Fitting a minibinder to a DUF2378 family protein

The surface covered on this target, a DUF2378 family protein from a Bacteroidota bacterium, is a mostly helical patch of aromatic side chains with positively charged neighbours. The binder has 70 residues and three helices.

Target sequence: MEVKGTSVRSVIEFIDKFYPTRKQEWINALPAESKKIMTGFLFTNNWYPIKESLIIPMQTISKIFFGGDDVKTARTMGQYSADVALGGVYRFFIKFGSPQYIIERGSKVFATYFQPSELIVINSEKNGIVVHLTIFPESATILEENIAGWMERALEKSGCKNVKATITRSIAKGDKITEFVIRWD

Starting binder: MTLREQFLAILRAIKARVFRDNPGLSEEARADVSEMASDLMANVREMTPEELEETKRKKKWYFKIFLKDY

Backbone model:
Amino acid sequence: MEVKGTSVRSVIEFIDKFYPTRKQEWINALPAESKKIMTGFLFTNNWYPIKESLIIPMQTISKIFFGGDDVKTARTMGQYSADVALGGVYRFFIKFGSPQYIIERGSKVFATYFQPSELIVINSEKNGIVVHLTIFPESATILEENIAGWMERALEKSGCKNVKATITRSIAKGDKITEFVIRWD
Amino acid sequence: MTLREQFLAILRAIKARVFRDNPGLSEEARADVSEMASDLMANVREMTPEELEETKRKKKWYFKIFLKDY
């Protein structure tokens, strides 16, 4: 399974933003292949192995900066990624569009960041949405929680209040799909 | 101008402002902005009068900012 270089760069940018004086501590803790990717020349349009370039680097952030709390790490990083992705040229569109549209669009473009993958909207209601990961063969809890954090923040930026994304089924835990149930006021 | 026509004008104005303020956008980013604007305009064309009024209440700031002369 592979991830787009833009997502790999987002991990590095998170460290540069929030832990700039401790970046070398994170680098030094990475296994050899992950260290090579994170310190090498990163091409944003290239595909990188998801375990070495995303899962392991995020788990290392969790260990060093978050006391080993993978869920909090993943949610925080997902929220940051949403702030970056949706805060620039899209900022007026995101608040004009419906919350449901923002998640539908995110699901449509998901495969441009992860391959093979499929994220689909199953149900869409006034104050809730259900989304499934139906293809994600090398899933991990930290990836699924990262996606959940992104969706929560995207809905917050679109104007939703008290957004809660809950993972109710998980490929990482042995289920056939991952189910995100998202509710807001 | 009808409420629907005002919403369509707002979306065109948002797109124009994005391109004016970001002249260095890549071809891919420009295409993505254009697609998002088109999707939202297609949705506006399908909205009921009741949905348009509800959306107007929630989006008053957009009318003020992007339709100053209306």

The binder's first and third helices lie against target Phe92 and Phe96, while its second meets Tyr90, Phe93, Tyr101 and Arg105. Every structure and every change in binding described here is predicted, not measured. Each mutant is built from the best design so far, the incumbent, and compared with it.

What does Phe7→Tyr do, at a binder position resting on target Phe96? It is predicted to improve binding and becomes the incumbent. The tyrosine still meets Phe96, now joined by binder Val44. Its hydroxyl finds no target partner, so a small repacking may explain the gain.

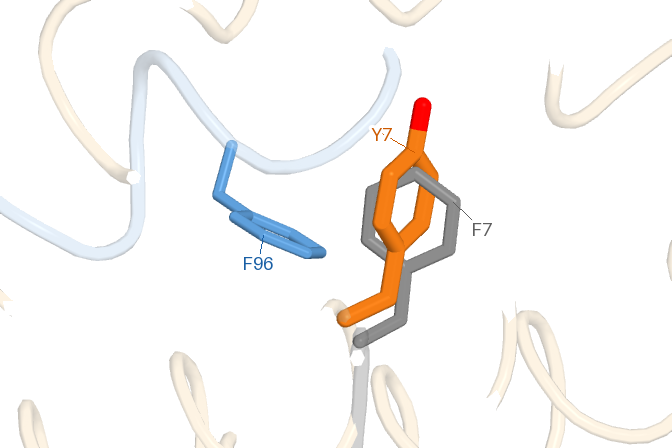
Phe7→Tyr beside target Phe96, with the old side chain gray, the new one orange and the target blue. The close-ups each come from a single predicted structure, whose polar contacts are dashed; the text follows the consensus of the predictions, so the two can differ.

Binder Asn22 touches target Val89, and Ala37 touches target Phe93; how does Asn22→Tyr + Ala37→Met fare? Computed binding goes down sharply. Both contacts survive, and Tyr22 adds a hydrogen bond to target Arg91, but binder Tyr62 loses its bond to the Phe96 backbone. The added bulk may shift the binder.

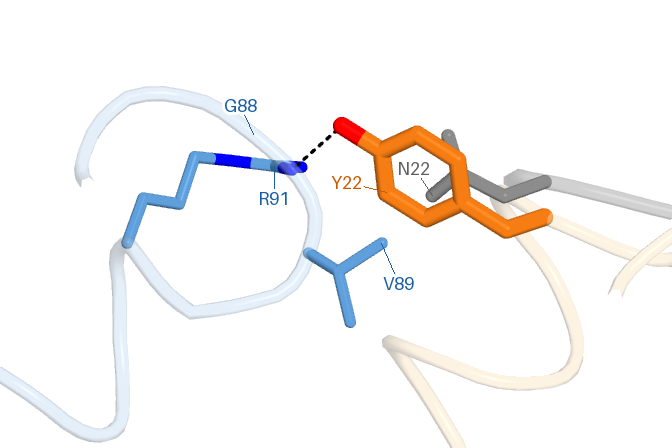
Asn22→Tyr with target Gly88, Val89 and Arg91.

What about Val18→Tyr, where the valine sits against target Val89? This mutant comes out far behind in the prediction. The tyrosine touches Val89, but binder Asn22 and Leu25 no longer do, suggesting that the large ring displaces its neighbours.

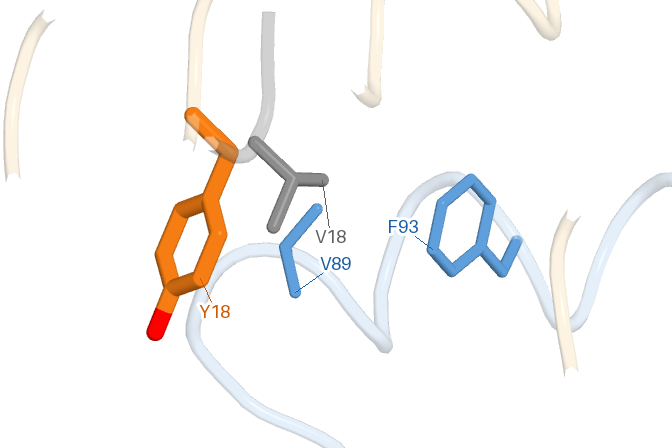
Val18→Tyr with target Val89 and Phe93.

Binder Lys58 only grazes target Lys95, Gly97 and Ser158, and Lys60 has no lasting contact; what follows from Lys58→Glu + Lys60→Pro? The pair is predicted to impair binding greatly. Neither new residue holds on to the target. Proline lacks the backbone hydrogen that a helix needs, so a disturbed third helix is plausible, though the two effects cannot be separated.

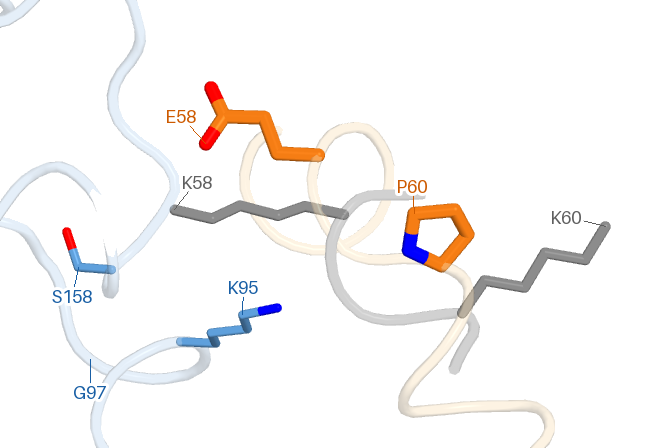
Lys58→Glu + Lys60→Pro with target Lys95, Gly97 and Ser158.

On the binder's second helix, Glu35 brushes target Arg105, Asp39 bonds to Tyr101 and Arg105, and Leu40 lies against Phe93 and Tyr101. What happens with Glu35→Ser + Asp39→Trp + Leu40→Ala? Computed binding drops steeply, and the binder's placement is too uncertain to assign new contacts. Removing two acids near an arginine, along with a hydrophobic contact, probably takes away too much support.

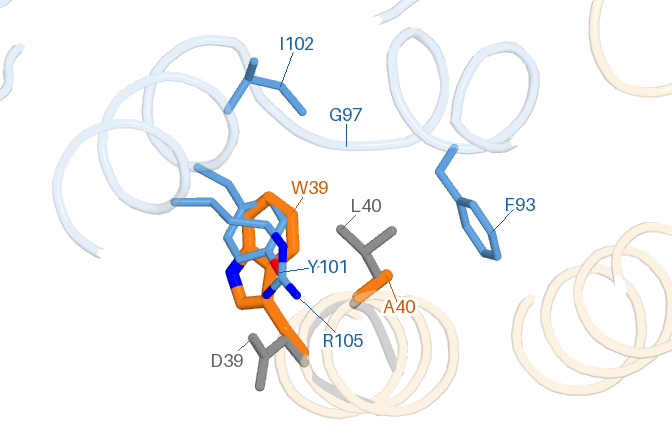
Asp39→Trp + Leu40→Ala laid onto the earlier design's pose, with target Phe93, Tyr101 and Arg105.

Binder Leu11 touches target Phe93 and Phe96, and Ile14 touches Phe92 and Phe93; how do these rings receive Leu11→Tyr + Ile14→Tyr? The prediction puts the mutant far behind. Tyr14 hydrogen-bonds to the target backbone, but position 11 loses Phe93 and binder Tyr7 loses Phe96. Two more rings may overcrowd this face.

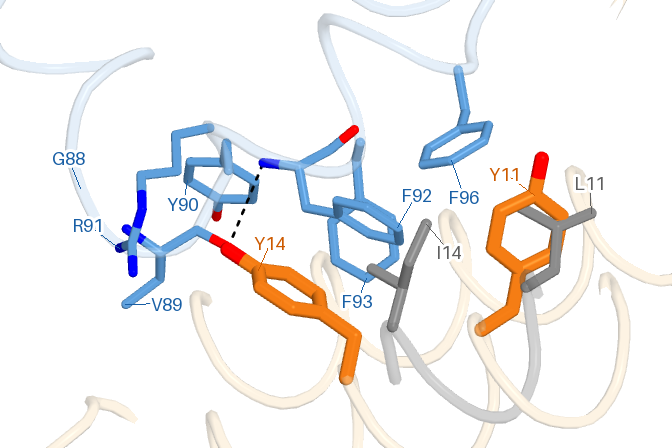
Leu11→Tyr + Ile14→Tyr with target Val89, Phe92, Phe93 and Phe96.

Binder Asp32 hydrogen-bonds to target Tyr90 and forms a salt bridge with Arg105, while binder Asn43 has no regular partner. Where does Asp32→Asn + Asn43→Gln land? It comes out ahead in the prediction, and both substitutions are kept. Asn32 hydrogen-bonds to both Tyr90 and Arg105, Gln43 just reaches target Tyr101, and binder Glu35 gains a salt bridge to target Lys108. A neutral amide apparently suffices at 32, although the credit belongs to the pair.

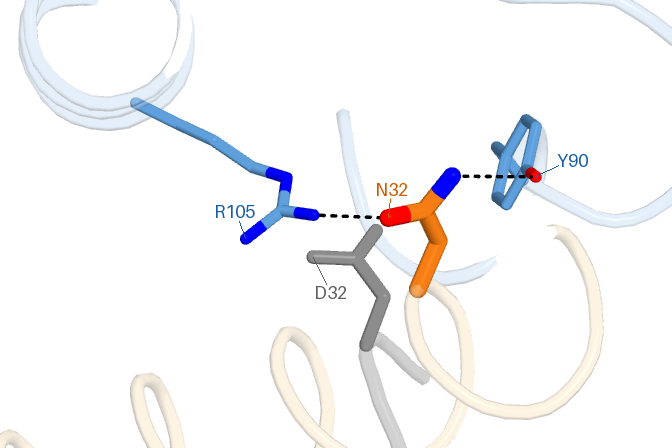
Asp32→Asn with target Tyr90 and Arg105.

Binder Leu40 now touches target Phe93, Phe96 and Tyr101, while Tyr62 lies along target Phe92, Lys95 and Phe96 and bonds to their backbone. What of Leu40→Glu + Tyr62→Met? Computed binding goes down. Glu40 retains the leucine's partners, but Met62 touches only Phe96 and makes no hydrogen bond to the target, so it is the likelier cause.

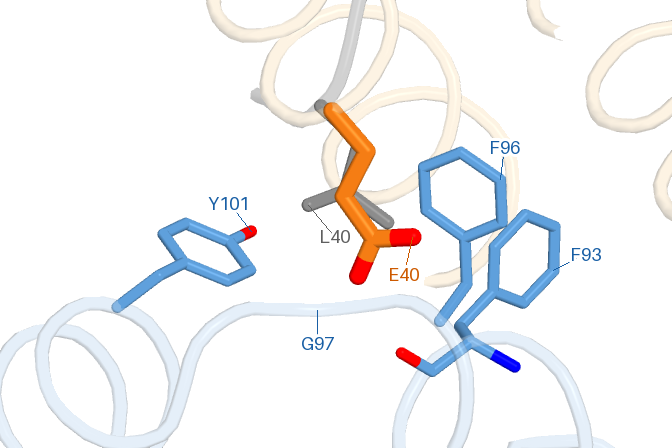
Leu40→Glu with target Phe93, Phe96, Gly97 and Tyr101.

How does Leu11→Ile + Ala29→Asp do, when the leucine spans target Phe93 and Phe96 and the alanine skims Tyr90? It is predicted to impair binding severely. Asp29 gains a hydrogen bond to Tyr90, but Ile11 misses Phe93. Branching nearer the backbone may cost reach, and the acid may pay a price for shedding water.

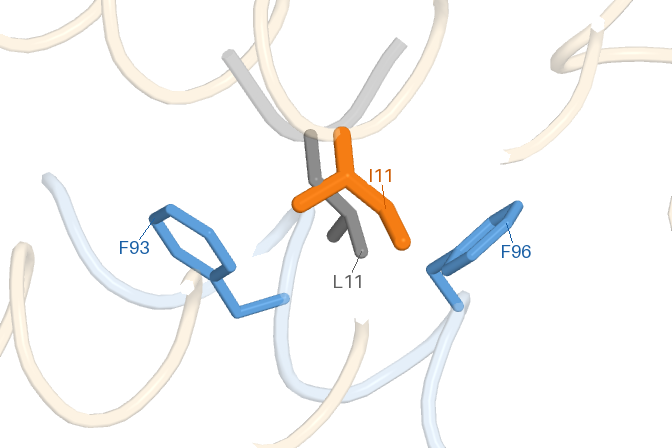
Leu11→Ile with target Phe93 and Phe96.

With binder Val18 against target Val89, and Asn32 bonded to target Tyr90 and Arg105, what comes of lengthening both through Val18→Leu + Asn32→Gln? Computed binding goes far down. Leu18 additionally reaches target Phe93, but Gln32 leaves Tyr90 and has only a backbone hydrogen bond to Arg105. The longer amide probably overshoots, and extra bulk at 18 may contribute.

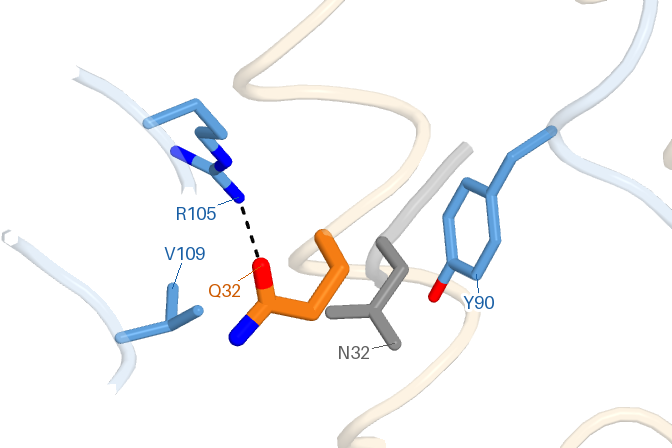
Asn32→Gln with target Tyr90, Arg105 and Val109.

Binder Leu11 meets target Phe93 and Phe96, Asn22 meets Val89, and Glu35 pairs with Arg105 and Lys108. What is the effect of Leu11→Val + Asn22→Gln + Glu35→Lys? The mutant trails by a wide margin in the prediction. Val11 loses Phe93, Gln22 makes only glancing contact, and Lys35 lies against Arg105 with the salt bridges gone. Like charges and thinner packing could both be responsible.

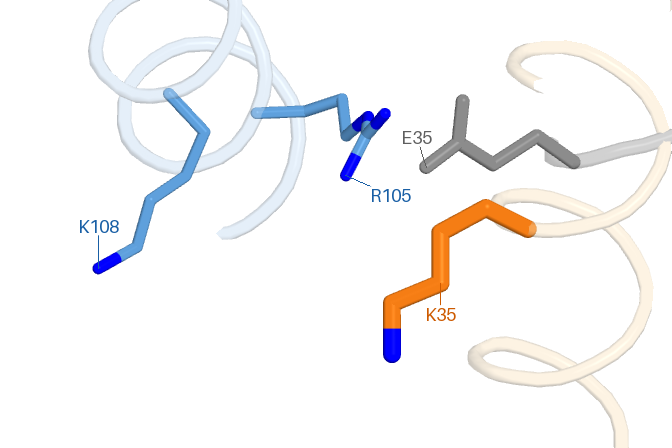
Glu35→Lys with target Arg105 and Lys108.

Binder Ile14 touches target Phe92 and Phe93, Lys59 rests on Phe96 and bonds to its backbone, and binder Phe66 touches Phe92. Which way does Ile14→Val + Lys59→Arg + Phe66→Tyr go? It is predicted to impair binding. All three keep their partners, and Arg59 adds bonds to the target backbone at Lys95 and Gly97. Elsewhere, binder Met36 loses target Tyr90 and binder Trp61 loses Phe92, but the contacts offer no clear explanation.

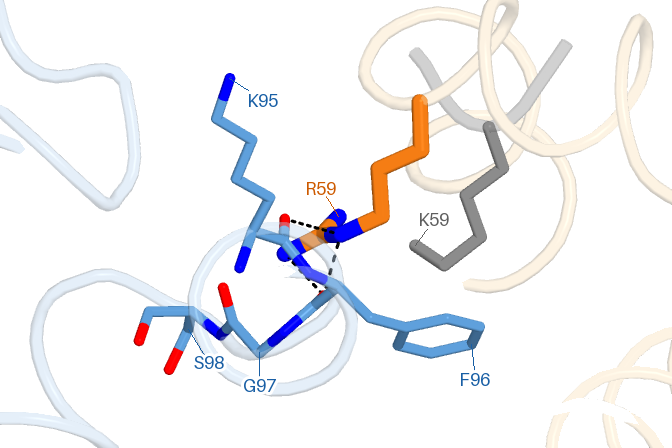
Lys59→Arg with target Lys95, Phe96, Gly97 and Ser98.

And Ile14→Val + Leu40→Glu + Thr55→Val, where the isoleucine meets target Phe92 and Phe93, the leucine meets Phe93, Phe96 and Tyr101, and the threonine has no settled contact? Computed binding goes up, making this the incumbent. Val14 and Glu40 keep those partners, Val55 brushes Phe96, and binder Phe63 comes against Phe96 too. Repacking around that ring may help. Both Val14 and Glu40 appear in earlier losing mutants, a reminder that a combination's result is no verdict on each member.

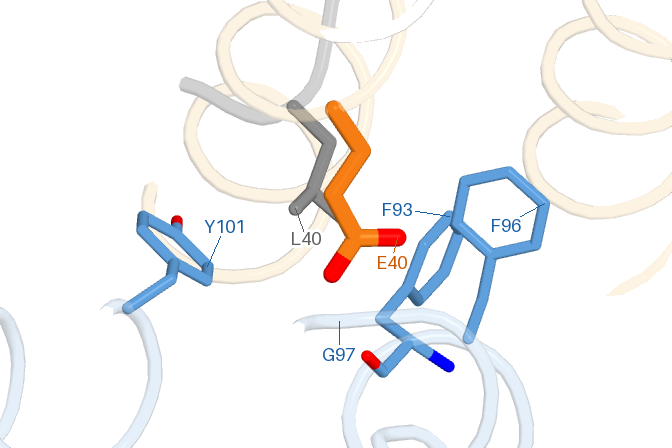
Leu40→Glu among target Phe93, Phe96, Gly97 and Tyr101.

What does Gln6→Arg + Thr48→Ser + Phe66→Lys bring, when only the phenylalanine consistently touches the target, at Phe92? Predicted binding is essentially unchanged, and the incumbent stays. None of the new residues engages the target, but binder Trp61 and Ile65 now meet Phe92, perhaps making up for the missing ring.

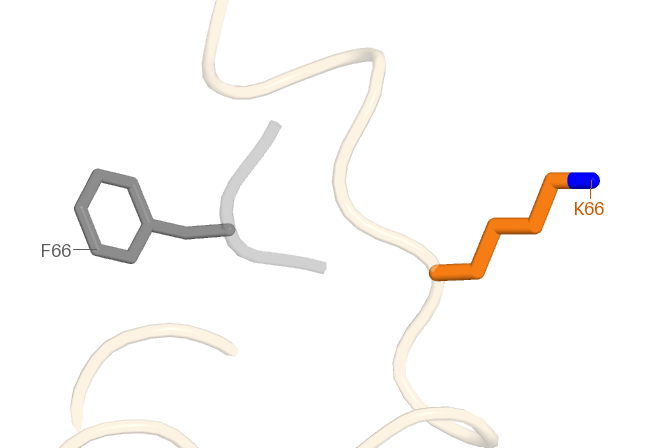
Phe66→Lys, with the old binder laid onto the new pose and no target residue near enough to draw.

Binder Val33 lies against target Tyr90 and Phe93, and Tyr62 now touches only target Lys95; how does Val33→Met + Tyr62→Trp compare? It comes out far behind in the prediction. Met33 adds target Val89, and Trp62 adds Phe92 and Phe96, yet binder Ile10, Leu11 and Val18 lose Phe92, Phe93 and Val89, respectively. The larger side chains seem to gain ground at the first helix's expense.

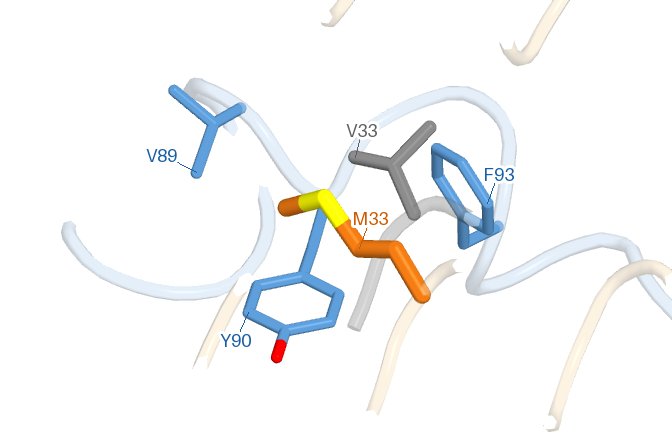
Val33→Met with target Val89, Tyr90 and Phe93.

The best design overall carries Phe7→Tyr + Ile14→Val + Asp32→Asn + Leu40→Glu + Asn43→Gln + Thr55→Val. It is predicted to bind far better than the start, with a confidently modelled interface.

Final binder: MTLREQYLAILRAVKARVFRDNPGLSEEARANVSEMASDEMAQVREMTPEELEEVKRKKKWYFKIFLKDY

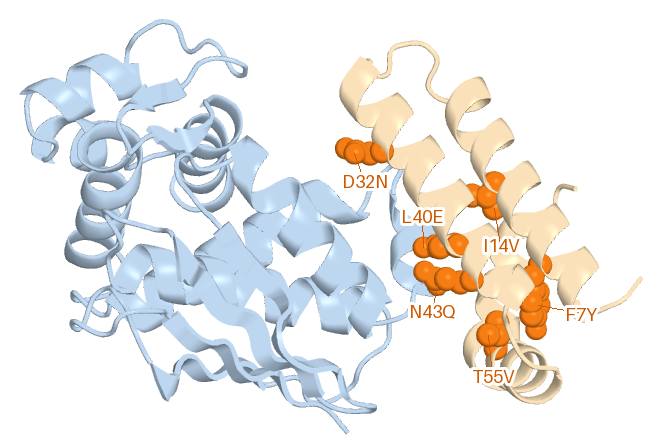
The final complex, with the target pale blue, the binder pale orange and side chains that differ from the start as orange spheres.

What, then, does this target want? The predictions favor moderately sized hydrophobic side chains, binder Leu11, Val14, Val18, Val33 and Met36, over target Val89, Tyr90, Phe92, Phe93 and Phe96, with binder Val44, Lys59 and Phe63 also covering Phe96. Along the polar edge, they favor binder Asn32 between target Tyr90 and Arg105, and acids at 35 and 39 facing that arginine. Glutamate can be accommodated at binder position 40, and tyrosine at 7 is the only gain shown by a lone substitution.

The predictions argue most directly against a bulky ring at binder position 18. On the weaker evidence of combined substitutions, they also discourage replacing Leu11 or Tyr62, lengthening Asn32, placing a positive charge at 35 and putting proline in the third helix. They tend to favor side chains that leave their neighbours' packing in place over larger ones that merely add contacts of their own.